# Changing a nanobody against a MoaD/ThiS family protein

The target, a MoaD/ThiS family protein from a Chloroflexota bacterium: MTPDVIATVRIRIRPYADFGRFFSAEPGQTCVVSIEEGATVGDLLEAHGIEASVRVTLGVNNQLAARETQLKDGDNLEVLAPMSGGSTQ

The starting nanobody (both chains are numbered sequentially): QVQLVESGGGSVQAGGSLRLSCAASGYTSSLRILGWFRQAPGKEREGVAALFRRVGVTYYADSVKGRFTVSLDNAKNTVYLQMNSLKPEDTALYYCAATPRNFVRALDPEKYDYWGQGTQVTVSA

Structure prediction before any mutation:
Amino acid sequence: MTPDVIATVRIRIRPYADFGRFFSAEPGQTCVVSIEEGATVGDLLEAHGIEASVRVTLGVNNQLAARETQLKDGDNLEVLAPMSGGSTQ
Amino acid sequence: QVQLVESGGGSVQAGGSLRLSCAASGYTSSLRILGWFRQAPGKEREGVAALFRRVGVTYYADSVKGRFTVSLDNAKNTVYLQMNSLKPEDTALYYCAATPRNFVRALDPEKYDYWGQGTQVTVSA
């Protein structure tokens, strides 16, 4: 019966710098999206027009994350410009 | 292996509506992007609509925005294209396509791995 229906999760996204344009948001403003359970940060970014080759710094729930990071219901995702000199957030 | 079979094509007068279906079978759980393309005689195949499966984001060609809607029924592994307010210039062979890869330009046919055989849509004035 279930689980031939794929569950969705809600993600809060805070794009910084000029990344707001990919989400129709002002820098630092939050938008909420619903995505399939098991989707990654990379899935979300590419669907919104941010190519895999674009360098970004990513945070999920105030921890450094990667494009391969899976998103869970209620996660807060931050998309920032990469730091000069390879510094982490 | 993924197989795609389109259906729902036909003839309709301008202003009418049609709903195309694309039934997917095989290893469909890996698919990331599902798209509809069309090709009129003497023209190159062009993207019509695409849907990012895991994220639910959709893209449309400018010529069909507001008239066409792409959707997915995960339980049936079926992608639909609802076509409203049809025009004679919408006449074409419509193809369903799918890929397990993500890419930004979802309406680019060169990036898709799996293709259906097409279903004809003819819109008369």

All structures and outcomes here are computed predictions about the interface, not measurements.

## Round 1: R54->L

The binder's R54, in CDR2, formed a salt bridge with the target's D43, lay against E36 and A39, and hydrogen-bonded to E36 backbone to backbone. Leucine was predicted to be strongly deleterious. No reliable complex emerged, possibly because this version of the binder depended on the lost charge pair.

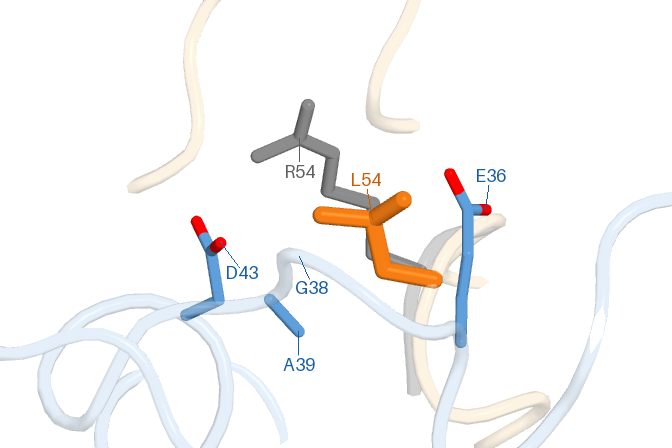
R54->L near target E36, A39 and D43, with the old side chain gray, the new one orange and target residues blue. Dashes in these pictures mark polar contacts in a single prediction; a bond that most other predictions lack is treated as absent in the text.

## Round 2: F52->I + R54->E

In CDR2, F52 rested against the target's helical A47, while R54 paired with D43. The variant was expected to be a much weaker binder and could not be placed with confidence. Glutamate might be repelled by the target's E36 and D43, though the loss of the aromatic ring could also have mattered.

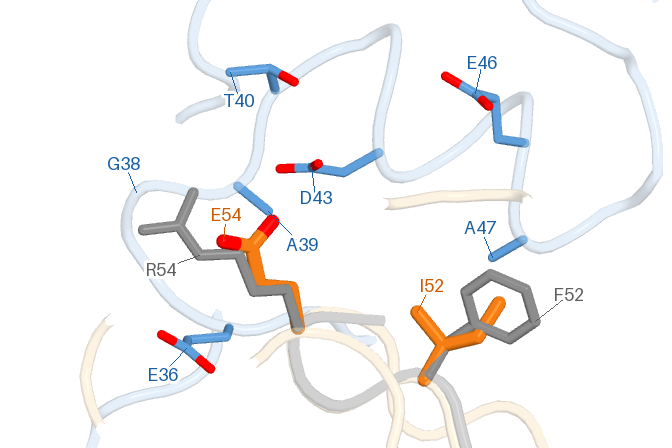
F52->I + R54->E beside target E36, D43 and A47.

## Round 3: Y59->Q

Y59 of CDR2 hydrogen-bonded to the backbone of the target's A47. Glutamine was predicted to be beneficial, and this became the best design so far. Q59 kept no steady contact with the target, so the hydrogen bond was apparently dispensable, but the contacts did not explain the gain.

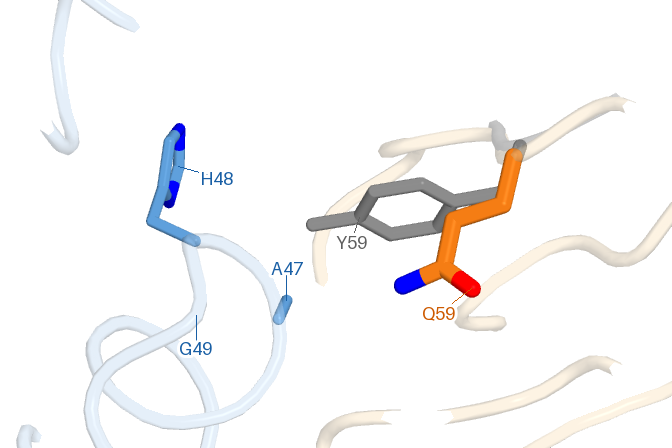
Y59->Q near target A47, H48 and G49.

## Round 4: R32->I + F52->I

R32, in CDR1, made a salt bridge to the target's D43, and F52 covered A47. Binding was predicted to be far weaker, with no dependable arrangement of the two chains. Isoleucine can neither pair with a carboxylate nor offer a broad, flat ring, and either loss may have been responsible.

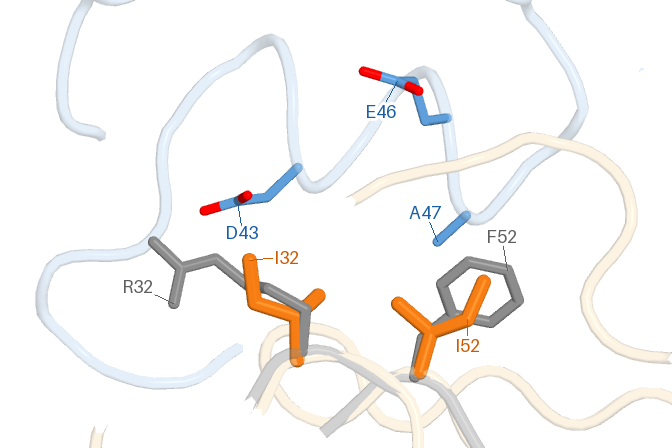
R32->I + F52->I beside target D43, E46 and A47.

## Round 5: V104->A

V104 of CDR3 touched the target's E46, G49 and E51, where the helix gives way to a loop. Alanine made a poorer predicted binder. A104 gained a backbone hydrogen bond to E46 and still met G49 and E51, but the binder's V55 lost contact with A47. The smaller residue may have shifted the fit at CDR2's expense.

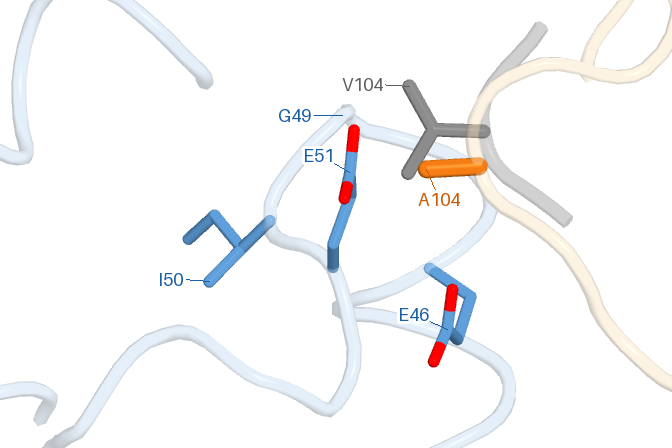
V104->A among target E46, G49 and E51.

## Round 6: R53->D + N102->S

R53 in CDR2 only grazed the target's I6 and E36, while N102 in CDR3 hydrogen-bonded to D43 and leaned on E46. The pair was predicted to be highly deleterious, leaving the binding geometry uncertain. Aspartate near the target's acidic E36 was a plausible cause, although the two changes were not separated.

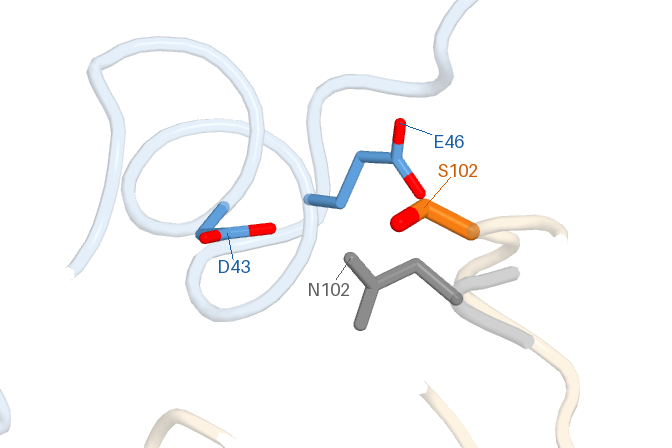
N102->S beside target D43 and E46.

## Round 7: V55->I

V55 of CDR2 sat in a largely hydrophobic patch formed by the target's I35, D43, L44 and A47. With isoleucine, the nanobody was predicted to bind far more weakly. No trustworthy complex was available to show why, but the extra methyl group may not have fitted with the rest of the binder as it stood.

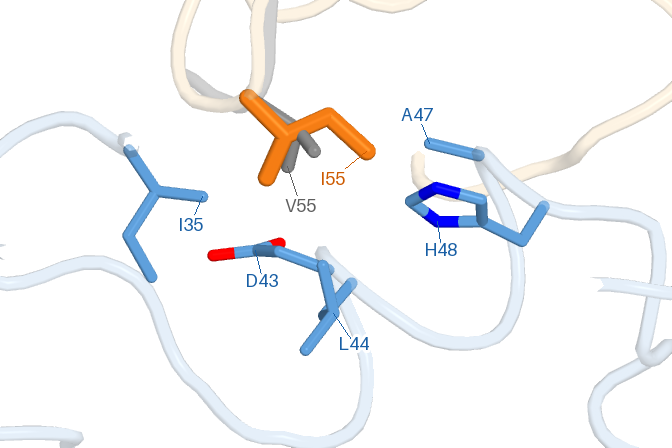
V55->I among target I35, D43, L44 and A47.

## Round 8: R32->Y + R54->G

Both arginines formed salt bridges with the target's D43. In the best design so far, R54 also paired with E36 and hydrogen-bonded to the backbone of G38. The result was a far poorer predicted binder with no settled position. Removing two positive charges from an acidic surface, while making CDR2 more flexible, probably cost too much.

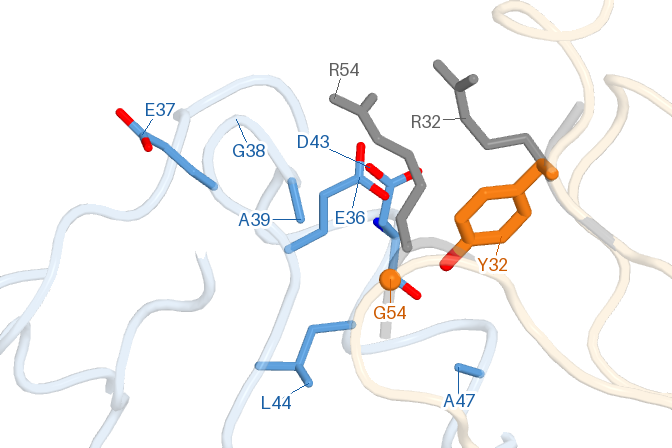
R32->Y + R54->G near target E36, G38 and D43.

## Round 9: F52->W + V55->I + V57->P

These three CDR2 residues surrounded the target's A47, with V55 also reaching I35, D43 and L44, and V57 reaching H48. The combination was predicted to be severely deleterious, and the model found no convincing way to dock it. Two larger side chains and a backbone-restricting proline may have distorted the loop.

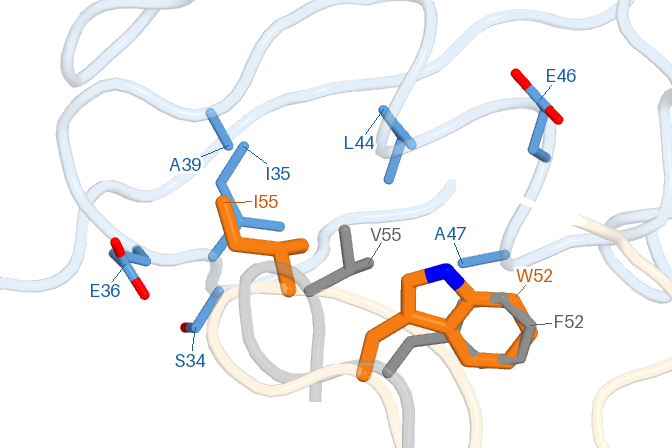
F52->W and V55->I near target I35, L44, E46 and A47.

## Round 10: R32->K + R54->L

R32 and R54 shared the target's D43, and R54 also engaged E36, G38 and A39. This variant was predicted to bind more tightly and became the best design so far.

K32 kept the salt bridge to D43. L54 gave up arginine's polar side-chain contacts but preserved the backbone hydrogen bond to E36 and lay against E36 and A39. The same leucine had fared badly in round 1, alongside R32 and Y59. One reading is that a single lysine served D43 well enough for position 54 to be nonpolar, though neither change could be credited alone.

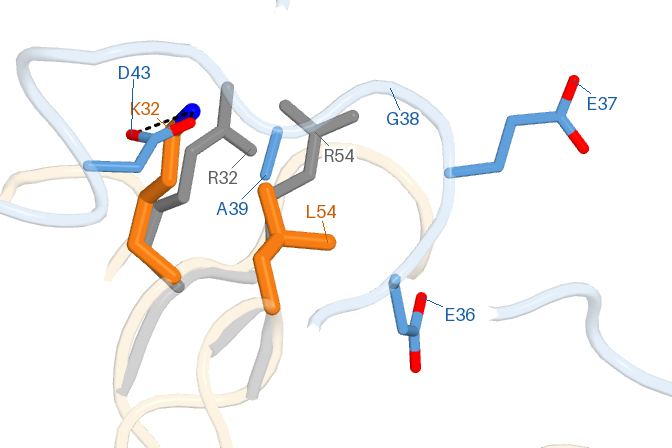
R32->K + R54->L beside target E36, A39 and D43.

## Round 11: V55->I + N102->S + V104->A

V55 occupied the target's I35/L44/A47 patch, N102 hydrogen-bonded to D43, and V104 touched E46, G49 and E51. Together the changes gave a better predicted binder, and all three were carried forward.

I55 met the same residues as valine had. S102 kept the hydrogen bond and nestled against D43 and E46, while A104 added a backbone hydrogen bond to E46. Elsewhere, the binder's K32, F52 and R105 gained close contacts with the target's D43, E46 and E51, respectively. Smaller CDR3 side chains may have let the binder settle closer. The changes at 55 and 104 had each been unfavorable alone in an earlier design, so their value seemed to depend on their neighbors.

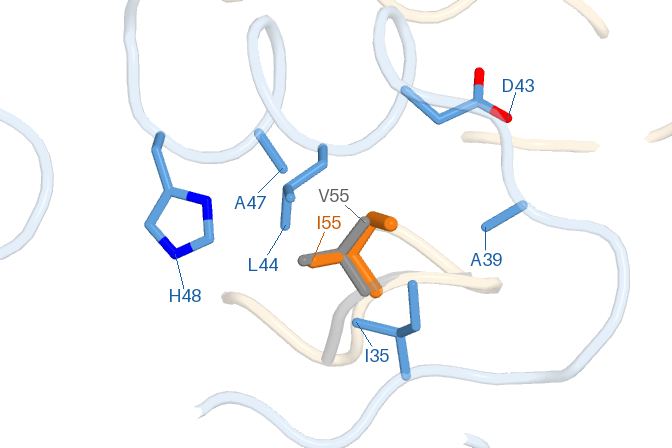
V55->I amid target I35, D43, L44 and A47.

## Round 12: K32->R + I55->V + S102->N

K32, I55 and S102 all touched the target's D43, through a salt bridge, close packing and a hydrogen bond, respectively. Restoring their starting residues was expected to yield a much weaker binder. No reliable complex formed. As in round 1, R32 was combined with L54, V55 and N102, suggesting that this set fitted together poorly.

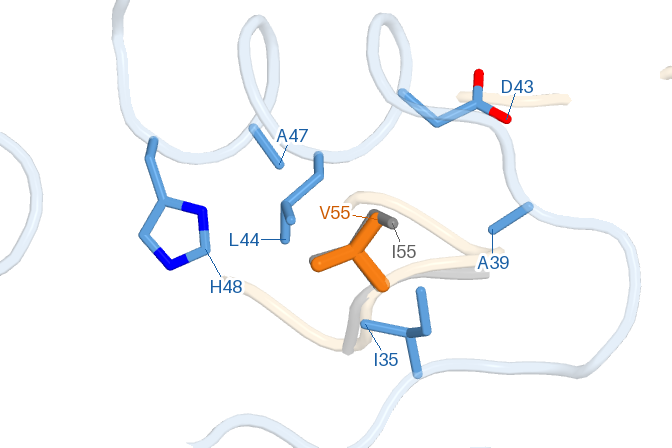
I55->V amid target I35, D43, L44 and A47.

## Round 13: S102->T + F103->Y + A104->L

In CDR3, S102 hydrogen-bonded to the target's D43, F103 brushed E46, and A104 bonded to E46 through its backbone. Predicted binding weakened sharply, and the binder's placement became uncertain. All three side chains grew, which may have crowded the loop against the target's helix.

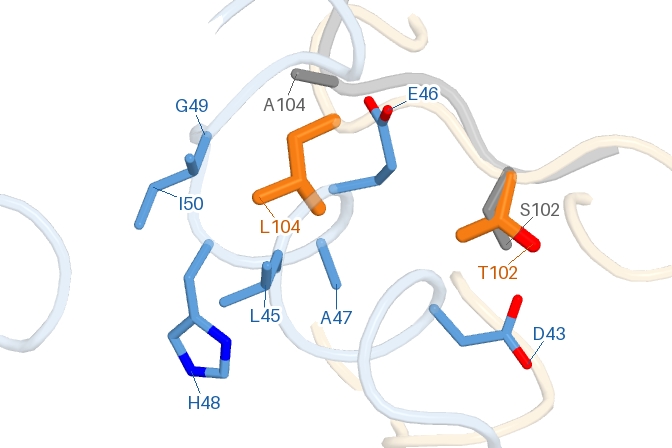
S102->T and A104->L near target D43, E46 and G49.

## Round 14: Q59->K + P100->L

Q59 made only glancing contact with the target's A47, and P100 in CDR3 had no steady partner. The variant was expected to be a weaker binder. K59 hydrogen-bonded to the backbone of A47 and L100 made no lasting contact, while S102 lost its packing against D43. Removing proline may have loosened CDR3, and, as with Y59, a bond to A47 did not ensure a better design.

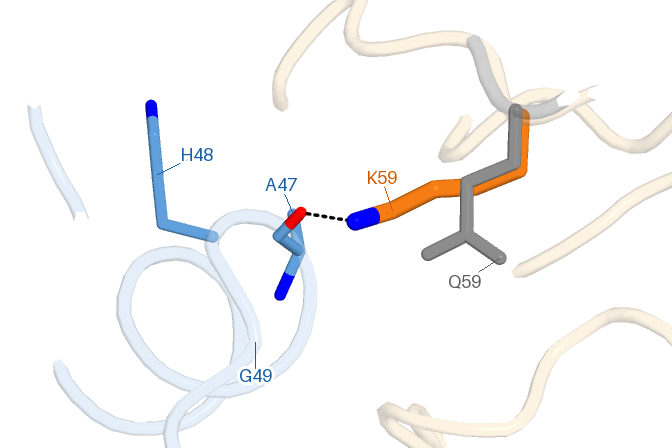
Q59->K near target A47, H48 and G49.

## Round 15: L54->K + S102->L

L54 lay against the target's E36 and A39, and S102 hydrogen-bonded to D43. These changes were predicted to be strongly deleterious, with no credible docking. Leucine at 102 would put a bulky group unable to hydrogen-bond beside a carboxylate, a likely penalty, but the lysine's share was unknown.

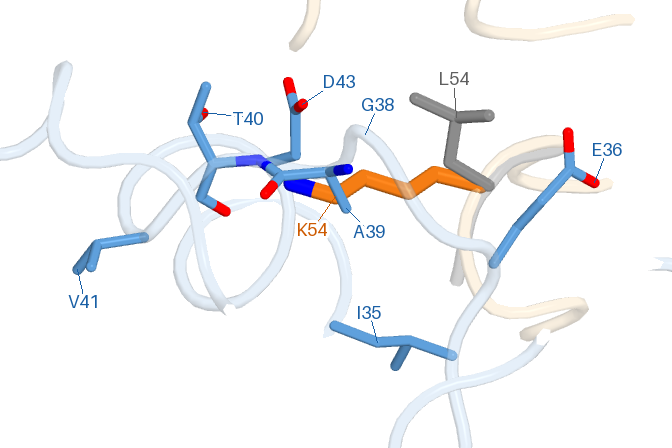
L54->K near target E36, A39 and D43.

## Round 16: K32->L + F52->I + S102->N

K32 and S102 held the target's D43, while F52 covered E46 and A47. The outcome was a much poorer predicted binder whose position was unresolved. With leucine already at 54, neither of the original salt bridges to D43 could form, and the smaller residue at 52 may have added to the loss.

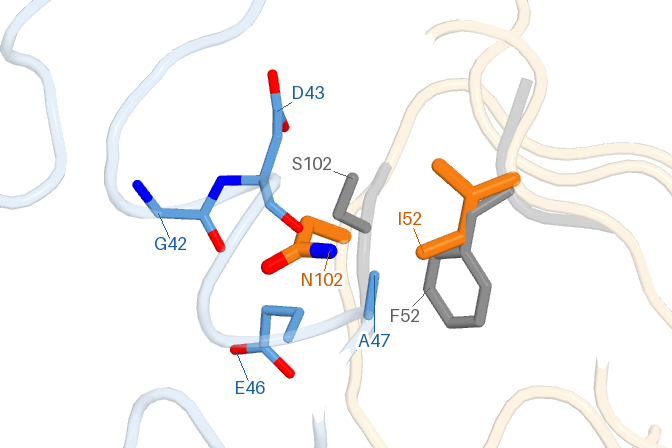
F52->I and S102->N beside target D43, E46 and A47.

## Round 17: E110->G

E110 in CDR3 had no steady contact with the target. Glycine was predicted to be about neutral and was not carried forward. G110 likewise stayed clear of the target, which probably explained the tolerance, although the binder's R105 lost its packing against the target's E51.

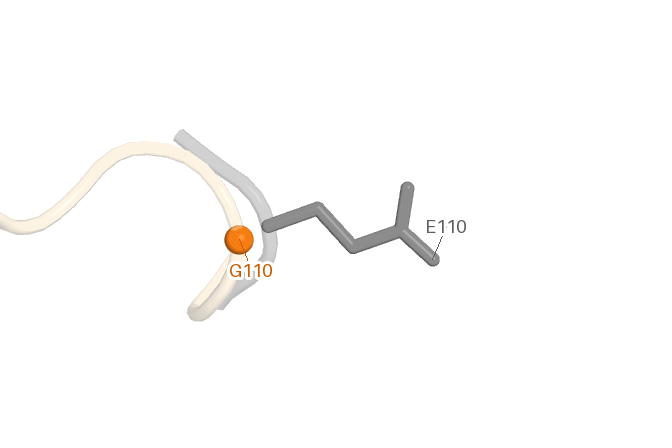
E110->G, with no target residue close enough to be drawn.

## Round 18: L54->G

L54 touched the target's E36 and A39 and shared a backbone hydrogen bond with E36. With glycine, the design was predicted to bind far more weakly, and no dependable complex remained. Glycine could in principle keep that bond, so lost side-chain packing or a floppier loop was the likelier cause.

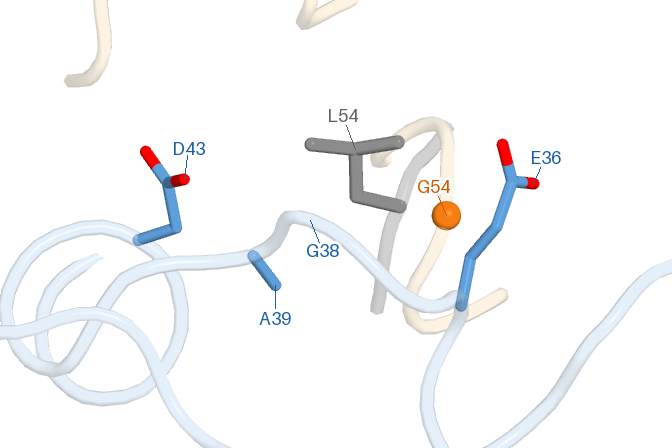
L54->G near target E36, A39 and D43.

## The final design and what the target wants

The overall best came from round 11 and carried R32->K + R54->L + V55->I + Y59->Q + N102->S + V104->A. It was expected to be a far stronger binder than the start, with a confidently modelled interface.

Final sequence: QVQLVESGGGSVQAGGSLRLSCAASGYTSSLKILGWFRQAPGKEREGVAALFRLIGVTQYADSVKGRFTVSLDNAKNTVYLQMNSLKPEDTALYYCAATPRSFARALDPEKYDYWGQGTQVTVSA

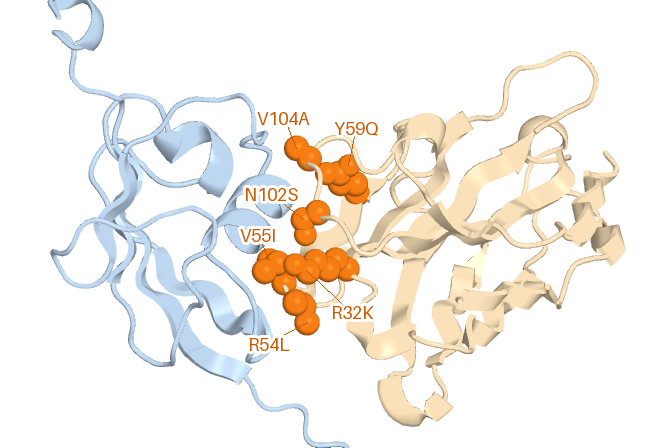
The final complex, with the target pale blue, the binder pale orange and side chains that differ from the start as orange spheres.

The predictions favored a binder that covered the target's hydrophobic patch and met the surrounding acids with positive or hydrogen-bonding groups. The target's D43 was central, served by lysine at binder position 32 and a small polar serine at 102. The binder's F52, I55 and V57 supplied an aromatic ring and branched nonpolar side chains over the target's I35, L44, A47 and H48. Leucine at 54 covered the target's E36 and A39 while its backbone bonded to E36, and a small alanine at 104 made a backbone bond to E46. At the edges, the binder's R53 and R105 formed salt bridges with the target's E36 and E51, and framework N74 touched I6. Position 59 needed no hydrogen bond.

The predictions disfavored glycine at 54. They also went against variants that removed the charge at 32, replaced F52, put acids at 53 or 54, or enlarged 102 and 104 together, although those changes were tried only in combinations. Above all, they favored residues as a set: L54, I55 and A104 were each unfavorable when introduced alone, yet all belonged to the best design.